The target is a peptidase M15A C-terminal domain-containing protein from Pseudomonadota.

Target sequence: MPLNWSDYPNFSAYEFACKCGQCNGRADMNPEFMAKLQELRNFVGPMRITSGFRCRNHPVEKNKKRPGAHSLGLAADIVPLKARRYDLLTTISDMRFKGIGVAKTFIHIDEGHPYAYRPASWSY

Starting nanobody, numbered sequentially along the chain: EVQLVESGGGLVQAGGSLRLSCAASGRTSSISIVGWFRQAPGKERTFVARISRSYDLTYYADSVKGRFTISRDNAKNTVYLQMNSLKPEDTAIYYCAARLFNSNDWNYGYWGQGTQVTVSS

Computed backbone of the complex, before any changes:
Amino acid sequence: MPLNWSDYPNFSAYEFACKCGQCNGRADMNPEFMAKLQELRNFVGPMRITSGFRCRNHPVEKNKKRPGAHSLGLAADIVPLKARRYDLLTTISDMRFKGIGVAKTFIHIDEGHPYAYRPASWSY
Amino acid sequence: EVQLVESGGGLVQAGGSLRLSCAASGRTSSISIVGWFRQAPGKERTFVARISRSYDLTYYADSVKGRFTISRDNAKNTVYLQMNSLKPEDTAIYYCAARLFNSNDWNYGYWGQGTQVTVSS
């Protein structure tokens, strides 16, 4: 079912659009993930989405045998605009997001996918 | 539309405890976050603590960590602030405030009238 973006007034489809250049900017996010992300945003404050949906043609995804969490619409890479990174990370953990990736400039969160061990955390 | 009413304020000696209540009525199922704020005489209103309706998320200002505990009873539509090890610096009017799930802004849209807490040395 297509996502109804009016249910998420602090987010837009553009923010989550695939950046592969071949799929016309698909933003096929999972509604349950988006509701959980909205709860996170309500608690920690505004955030920038640096990556959302990735179709199977996306450079990161095209060499995988199976879709990752971004290809299932179950992941987002985020940067807090007001909260400290520490407080974002603690809140993500308290909400029990299944995947937590820590990069220098962003935090990856996901709700898992069938082909990876979760819960898990990692660095880039 | 949401209404919030604080109670439980009063006079207490330093080192003592008080429990504040924030009772919500109206469209309470739309509430996402309840926060406590305080305003000391002549000072700006400042954040104390917040709690989410879902996931039991809590967050505290550094000045109250370890001494204050925020909690909720969703069946009673009430949020509590347990204040222990009170200091004279905690003297203020305490306000509860609510943010709705689909709010278009970050700010709290509904506020109670406040309850006075006075901590004597």

All structures and outcomes are computed, not measured, with each effect judged by comparing predicted interfaces.

R50Y, in CDR2, ranks far lower than the starting design, which remains the current lead. R50 rests against target F43 and hydrogen-bonds to its backbone. With tyrosine, the nanobody cannot be placed reliably, perhaps because a rigid ring cannot reproduce the reach of arginine's flexible hydrogen-bond donor.

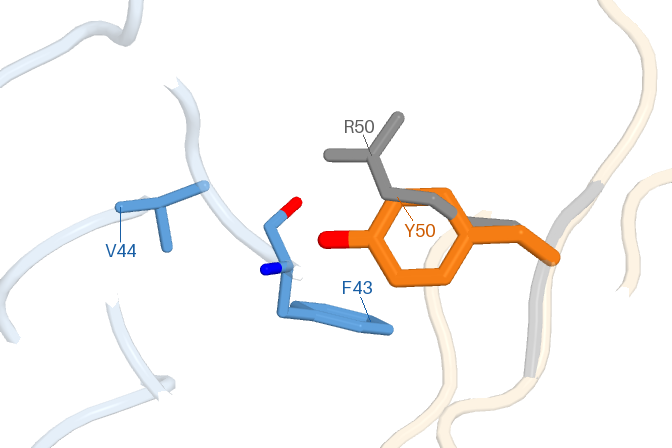
R50Y overlaid on the earlier pose near target F43 and V44, with the old side chain gray, the new one orange and target residues blue. Dashes in these pictures mark polar contacts in a single prediction; only those that persist from model to model count as bonds in the text.

D56P, also in CDR2, ranks better and becomes the current lead. D56 has no persistent contact, while proline just grazes target D94. In CDR3, R99 gains packing against target N42 and F101 against target A35, although binder S52 loses contact with target F43. Proline may steady the loop, or it may help by removing a negative charge near D94.

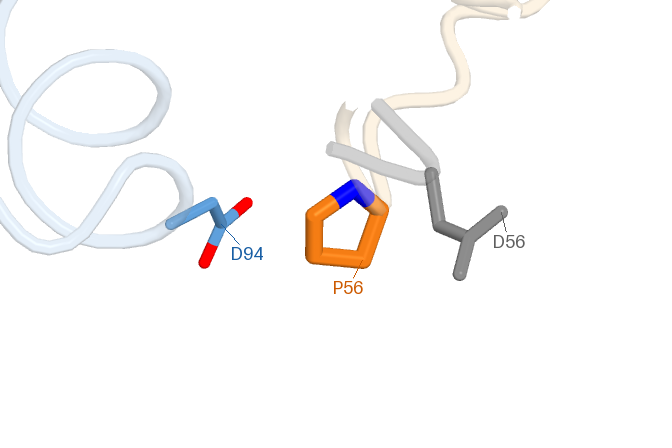
D56P beside target D94.

The CDR3 pair N102W+S103H ranks far worse and is dropped. N102 lies against target P9, and the S103 backbone hydrogen-bonds to target N10. Both interactions fade to glancing contacts, though binder S52 returns to target F43. This target loop may have little room for large rings, but neither mutation is tested alone.

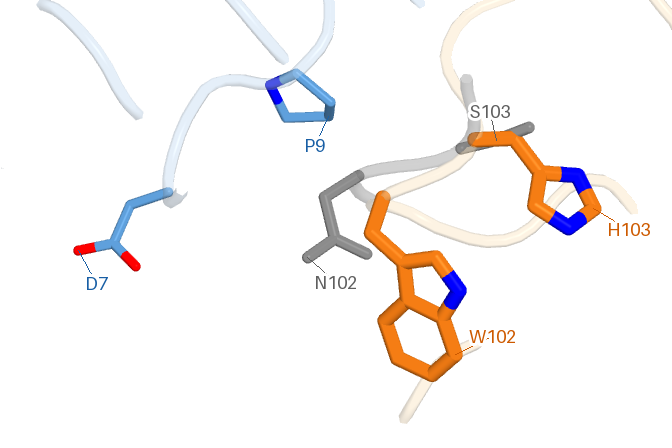
N102W+S103H with target D7 and P9.

S32Y+R50Q+Y55L+F101S spans all three CDRs and is expected to be a much weaker binder. In the current lead, S32 hydrogen-bonds to target E39 and N42, R50 holds target F43, Y55 covers target K36, E39 and M95, and F101 meets target Y8, A35, Q38 and E39. The variant has no dependable placement. Losing two rings from the helical face is plausibly costly, but no single mutation can be blamed.

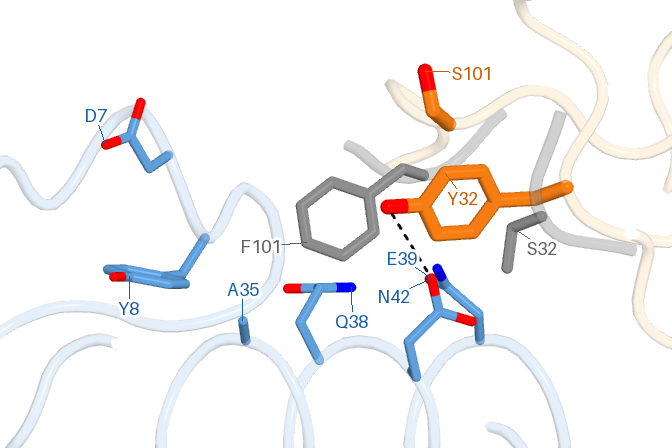
S32Y and F101S with target D7, Y8, A35, Q38, E39 and N42.

R50Y+D105F ranks far below the current lead, and its binding geometry is uncertain. D105, in CDR3, only skims target N10 and R41. Since R50Y alone causes a large drop, the result says little about phenylalanine beyond its failure to compensate.

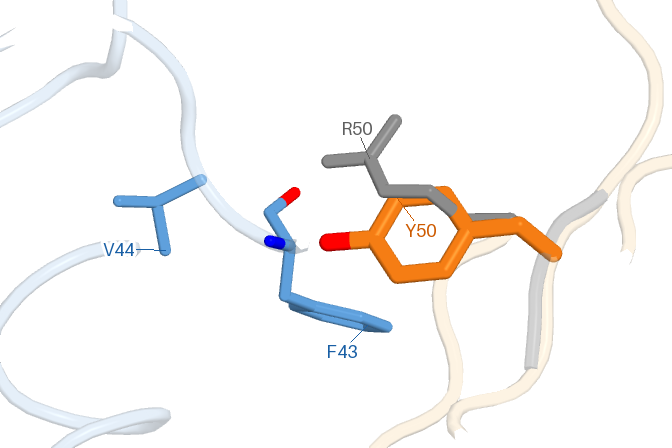
R50Y from the double variant, overlaid on the earlier pose by target F43 and V44.

With L100G+N102T+S103A+D105G in CDR3, the design ranks lower. T102 gains a backbone hydrogen bond to target N10, but binder residues 103 and 104 lose theirs. Positions 100 and 105 stay marginal. Binder S52 regains target F43, while F101 loses its packing with target A35 and its backbone bond to target N42. Two new glycines may leave the loop too loose.

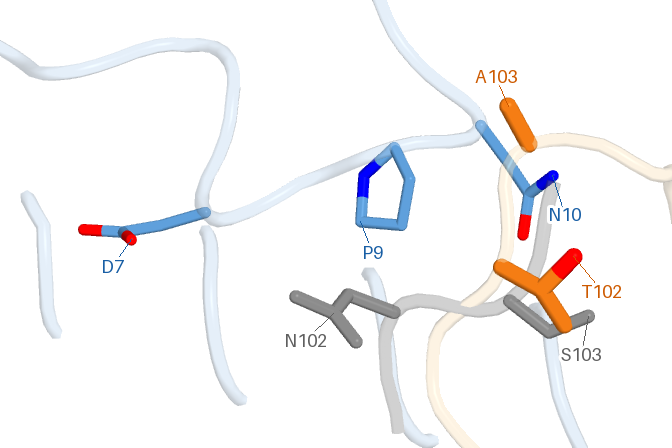
N102T and S103A with target D7, P9 and N10.

R50N+L57F+S103Y+D105R ranks far worse, with no trustworthy model of the complex. L57 normally sits among target F43, T91, D94 and M95, where a ring may fit poorly, and asparagine is probably too short to replace R50's bond to the F43 backbone. The two CDR3 mutations add bulk near target N10, and their share of the loss is unknown.

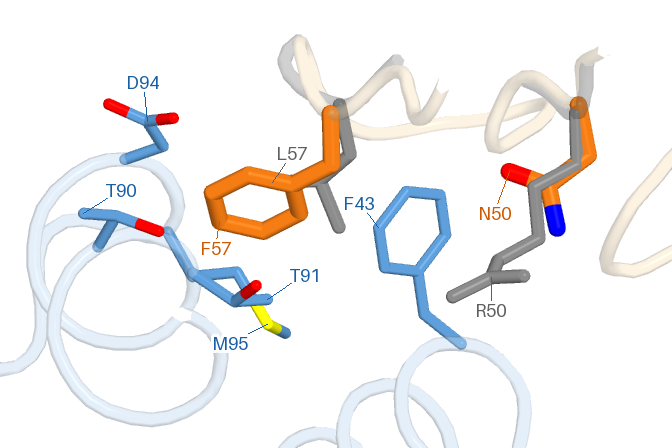
L57F and R50N overlaid on the earlier pose with target F43, T90, T91, D94 and M95.

A much weaker binder is expected from I33L+R50L+L100I+N102Y. In the current lead, I33 contacts target N42 and F43, L100 brushes target N42, and N102 meets target P9. The new contacts are too uncertain to read. R50L is a reasonable suspect, because a leucine side chain cannot donate a hydrogen bond.

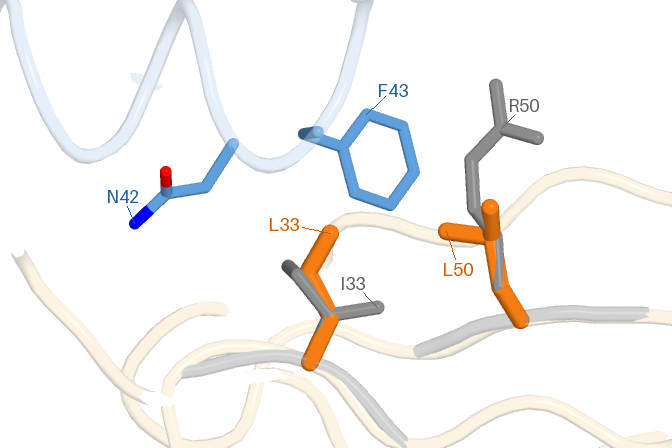
I33L and R50L overlaid on the earlier pose with target N42 and F43.

Y55L+P56S, in CDR2, ranks far lower. It removes both the ring lying across target K36, E39 and M95 and the proline near target D94, and no convincing placement emerges. Less packing surface and a more flexible loop could each contribute. The current lead still carries only D56P.

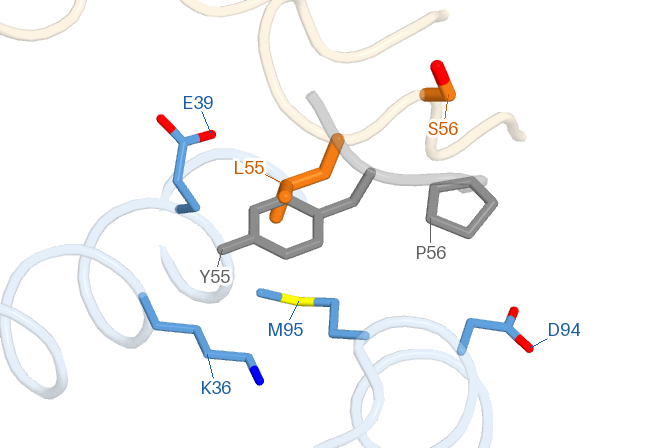
Y55L+P56S with target K36, E39, D94 and M95.

N104K+D105G ranks higher, and both CDR3 mutations join the current lead. Residue 104 gives up its backbone hydrogen bond to target N10, but G105 forms backbone bonds to target N10 and R41, which aspartate scarcely reached. Binder F101 adds a backbone bond to target Q38, while W106 loses packing with target N42. Glycine may let the backbone approach more closely. However, D105G makes no such bonds in the earlier four-mutation variant, so any benefit seems to depend on its neighbors.

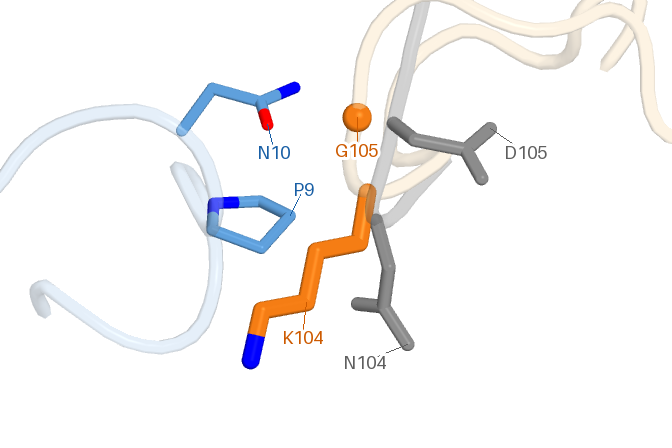
N104K+D105G with target P9 and N10.

L57F on its own ranks far worse than this lead. Leucine's contacts with target F43, T91, D94 and M95 give way to an unresolved binding mode. Both side chains are hydrophobic, so the site appears to select for size and shape.

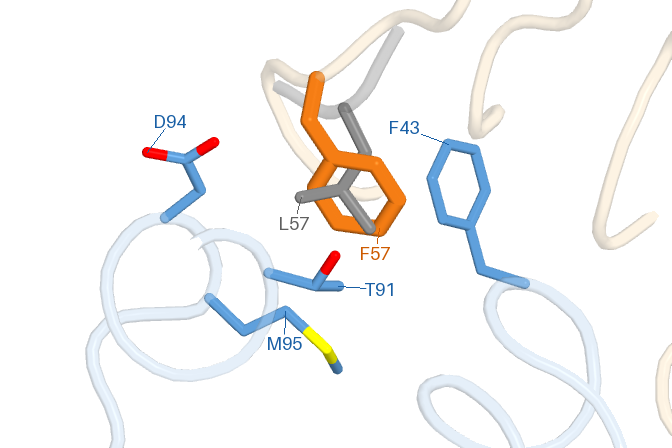
L57F among target F43, T91, D94 and M95.

S32G+L57S is expected to be a much weaker binder. Glycine removes the CDR1 hydroxyl beside target E39 and N42, and serine strips away most of the nonpolar surface that L57 offers target F43 and M95. Either loss could matter, and the complex is too poorly defined to tell them apart.

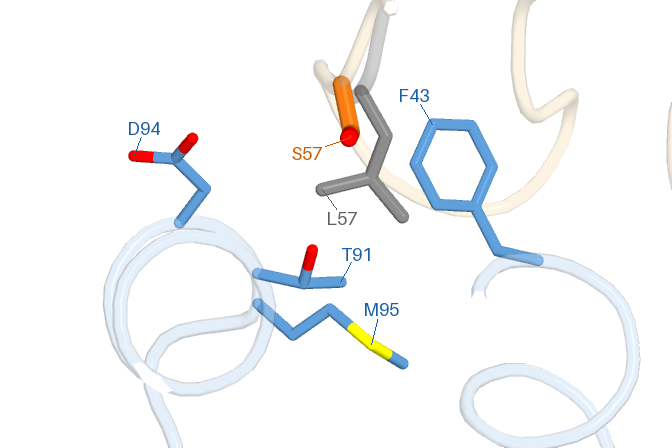
L57S overlaid on the earlier pose with target F43, T91, D94 and M95.

R53W+S54K+R99M+K104R ranks better, and all four mutations are carried forward. In CDR2, position 53 still has no lasting contact and position 54 still only grazes target E39. In CDR3, M99 keeps the packing against target N42 but loses arginine's hydrogen bond to its backbone. Binder W106 now bonds to that backbone and also contacts target K82, while R104 settles against target P9. These CDR3 changes may explain the gain, though no mutation is isolated.

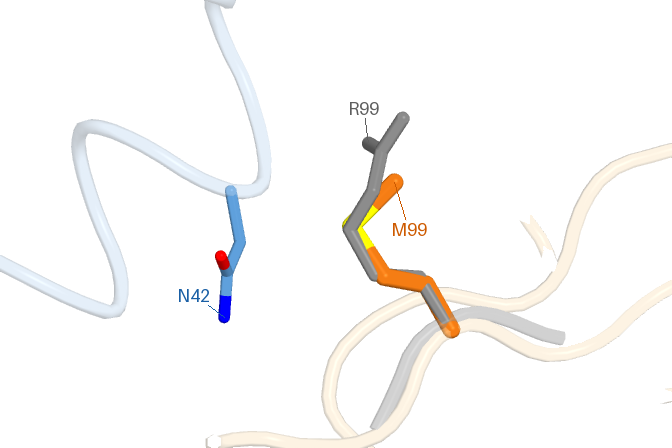
R99M beside target N42.

S32R+F101Y ranks far lower and is set aside. R32 trades serine's hydrogen bonds to target E39 and N42 for a salt bridge with E39. Y101 hydrogen-bonds to target Y8 but loses the backbone bonds to target Q38 and N42. The nanobody shifts, and despite some new CDR2 contacts, R50 loses its bond to target F43, Y59 its bond to target D87, and M99 its packing with target N42. Attractive new interactions apparently do not repay the disruption of the existing network.

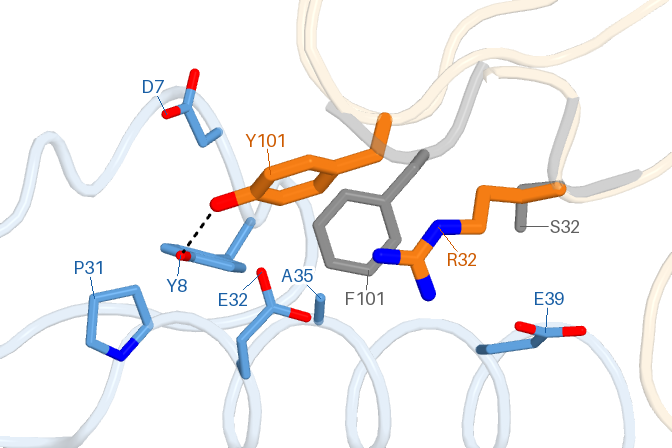
S32R+F101Y, with the old binder overlaid on the new pose, near target D7, Y8, P31, E32, A35 and E39.

R104P leaves the ranking about the same, so the current lead keeps arginine. Packing against target P9 dwindles to light contact with P9 and N10, suggesting that this packing contributes little.

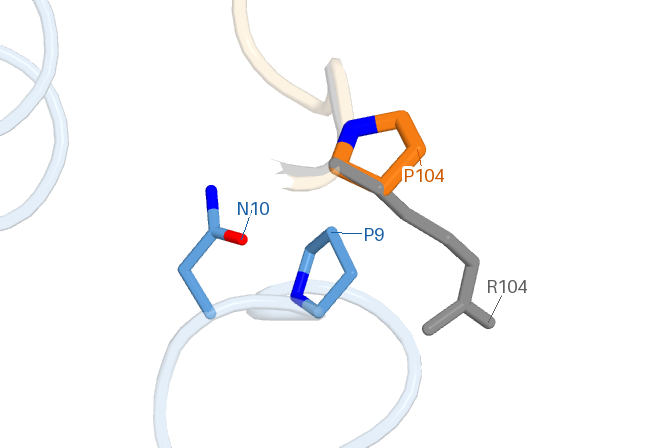
R104P with target P9 and N10.

I33L, in CDR1, ranks about level with the current lead and is not adopted. Leucine lies against target N42 and F43 as isoleucine does, so either branching pattern seems acceptable.

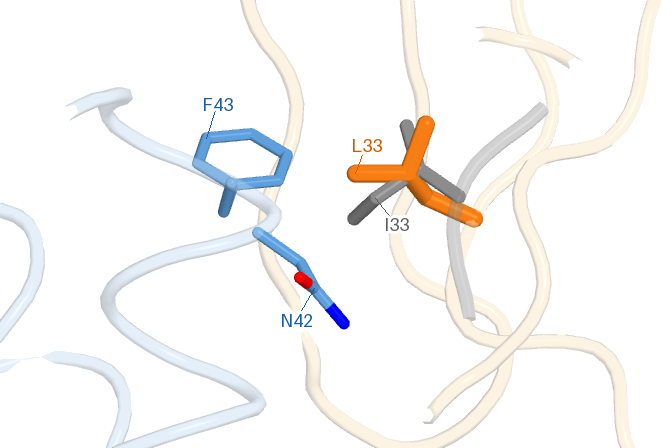
I33L with target N42 and F43.

The best design overall is R53W+S54K+D56P+R99M+N104R+D105G. It ranks far higher than the start, and its interface is predicted with confidence.

Final sequence: EVQLVESGGGLVQAGGSLRLSCAASGRTSSISIVGWFRQAPGKERTFVARISWKYPLTYYADSVKGRFTISRDNAKNTVYLQMNSLKPEDTAIYYCAAMLFNSRGWNYGYWGQGTQVTVSS

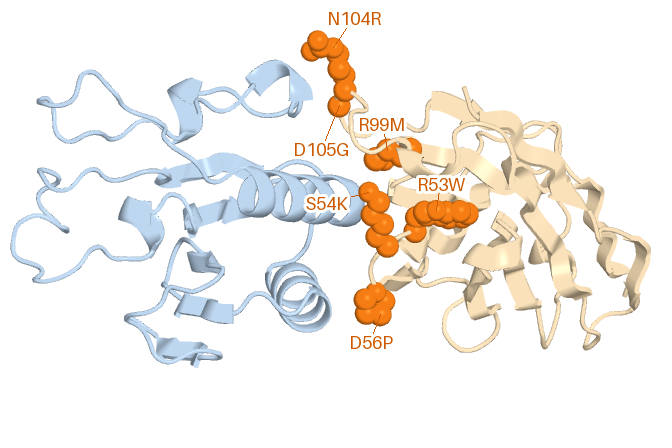
The final complex, with the target pale blue, the binder pale orange and side chains that differ from the start as orange spheres.

The predictions favor a binder that surrounds target N42 and F43. On the binder, that means arginine at 50 to reach the F43 backbone, leucine at 57, isoleucine or leucine at 33, and Y59 bonding to target D87. Small, polar S32 and aromatic Y55 and F101 line the same target helix around E39, although the evidence for them comes from combined mutations. Proline is favored over aspartate at 56.

In CDR3, the favored arrangement has M99 and W106 against target N42, with small residues, S103 and G105, offering their backbones to target N10. Position 104 accepts arginine or proline. The predictions disfavor replacing R50, putting phenylalanine at 57, placing large rings at 102 and 103 together, and adding polar contacts that shift the whole binder.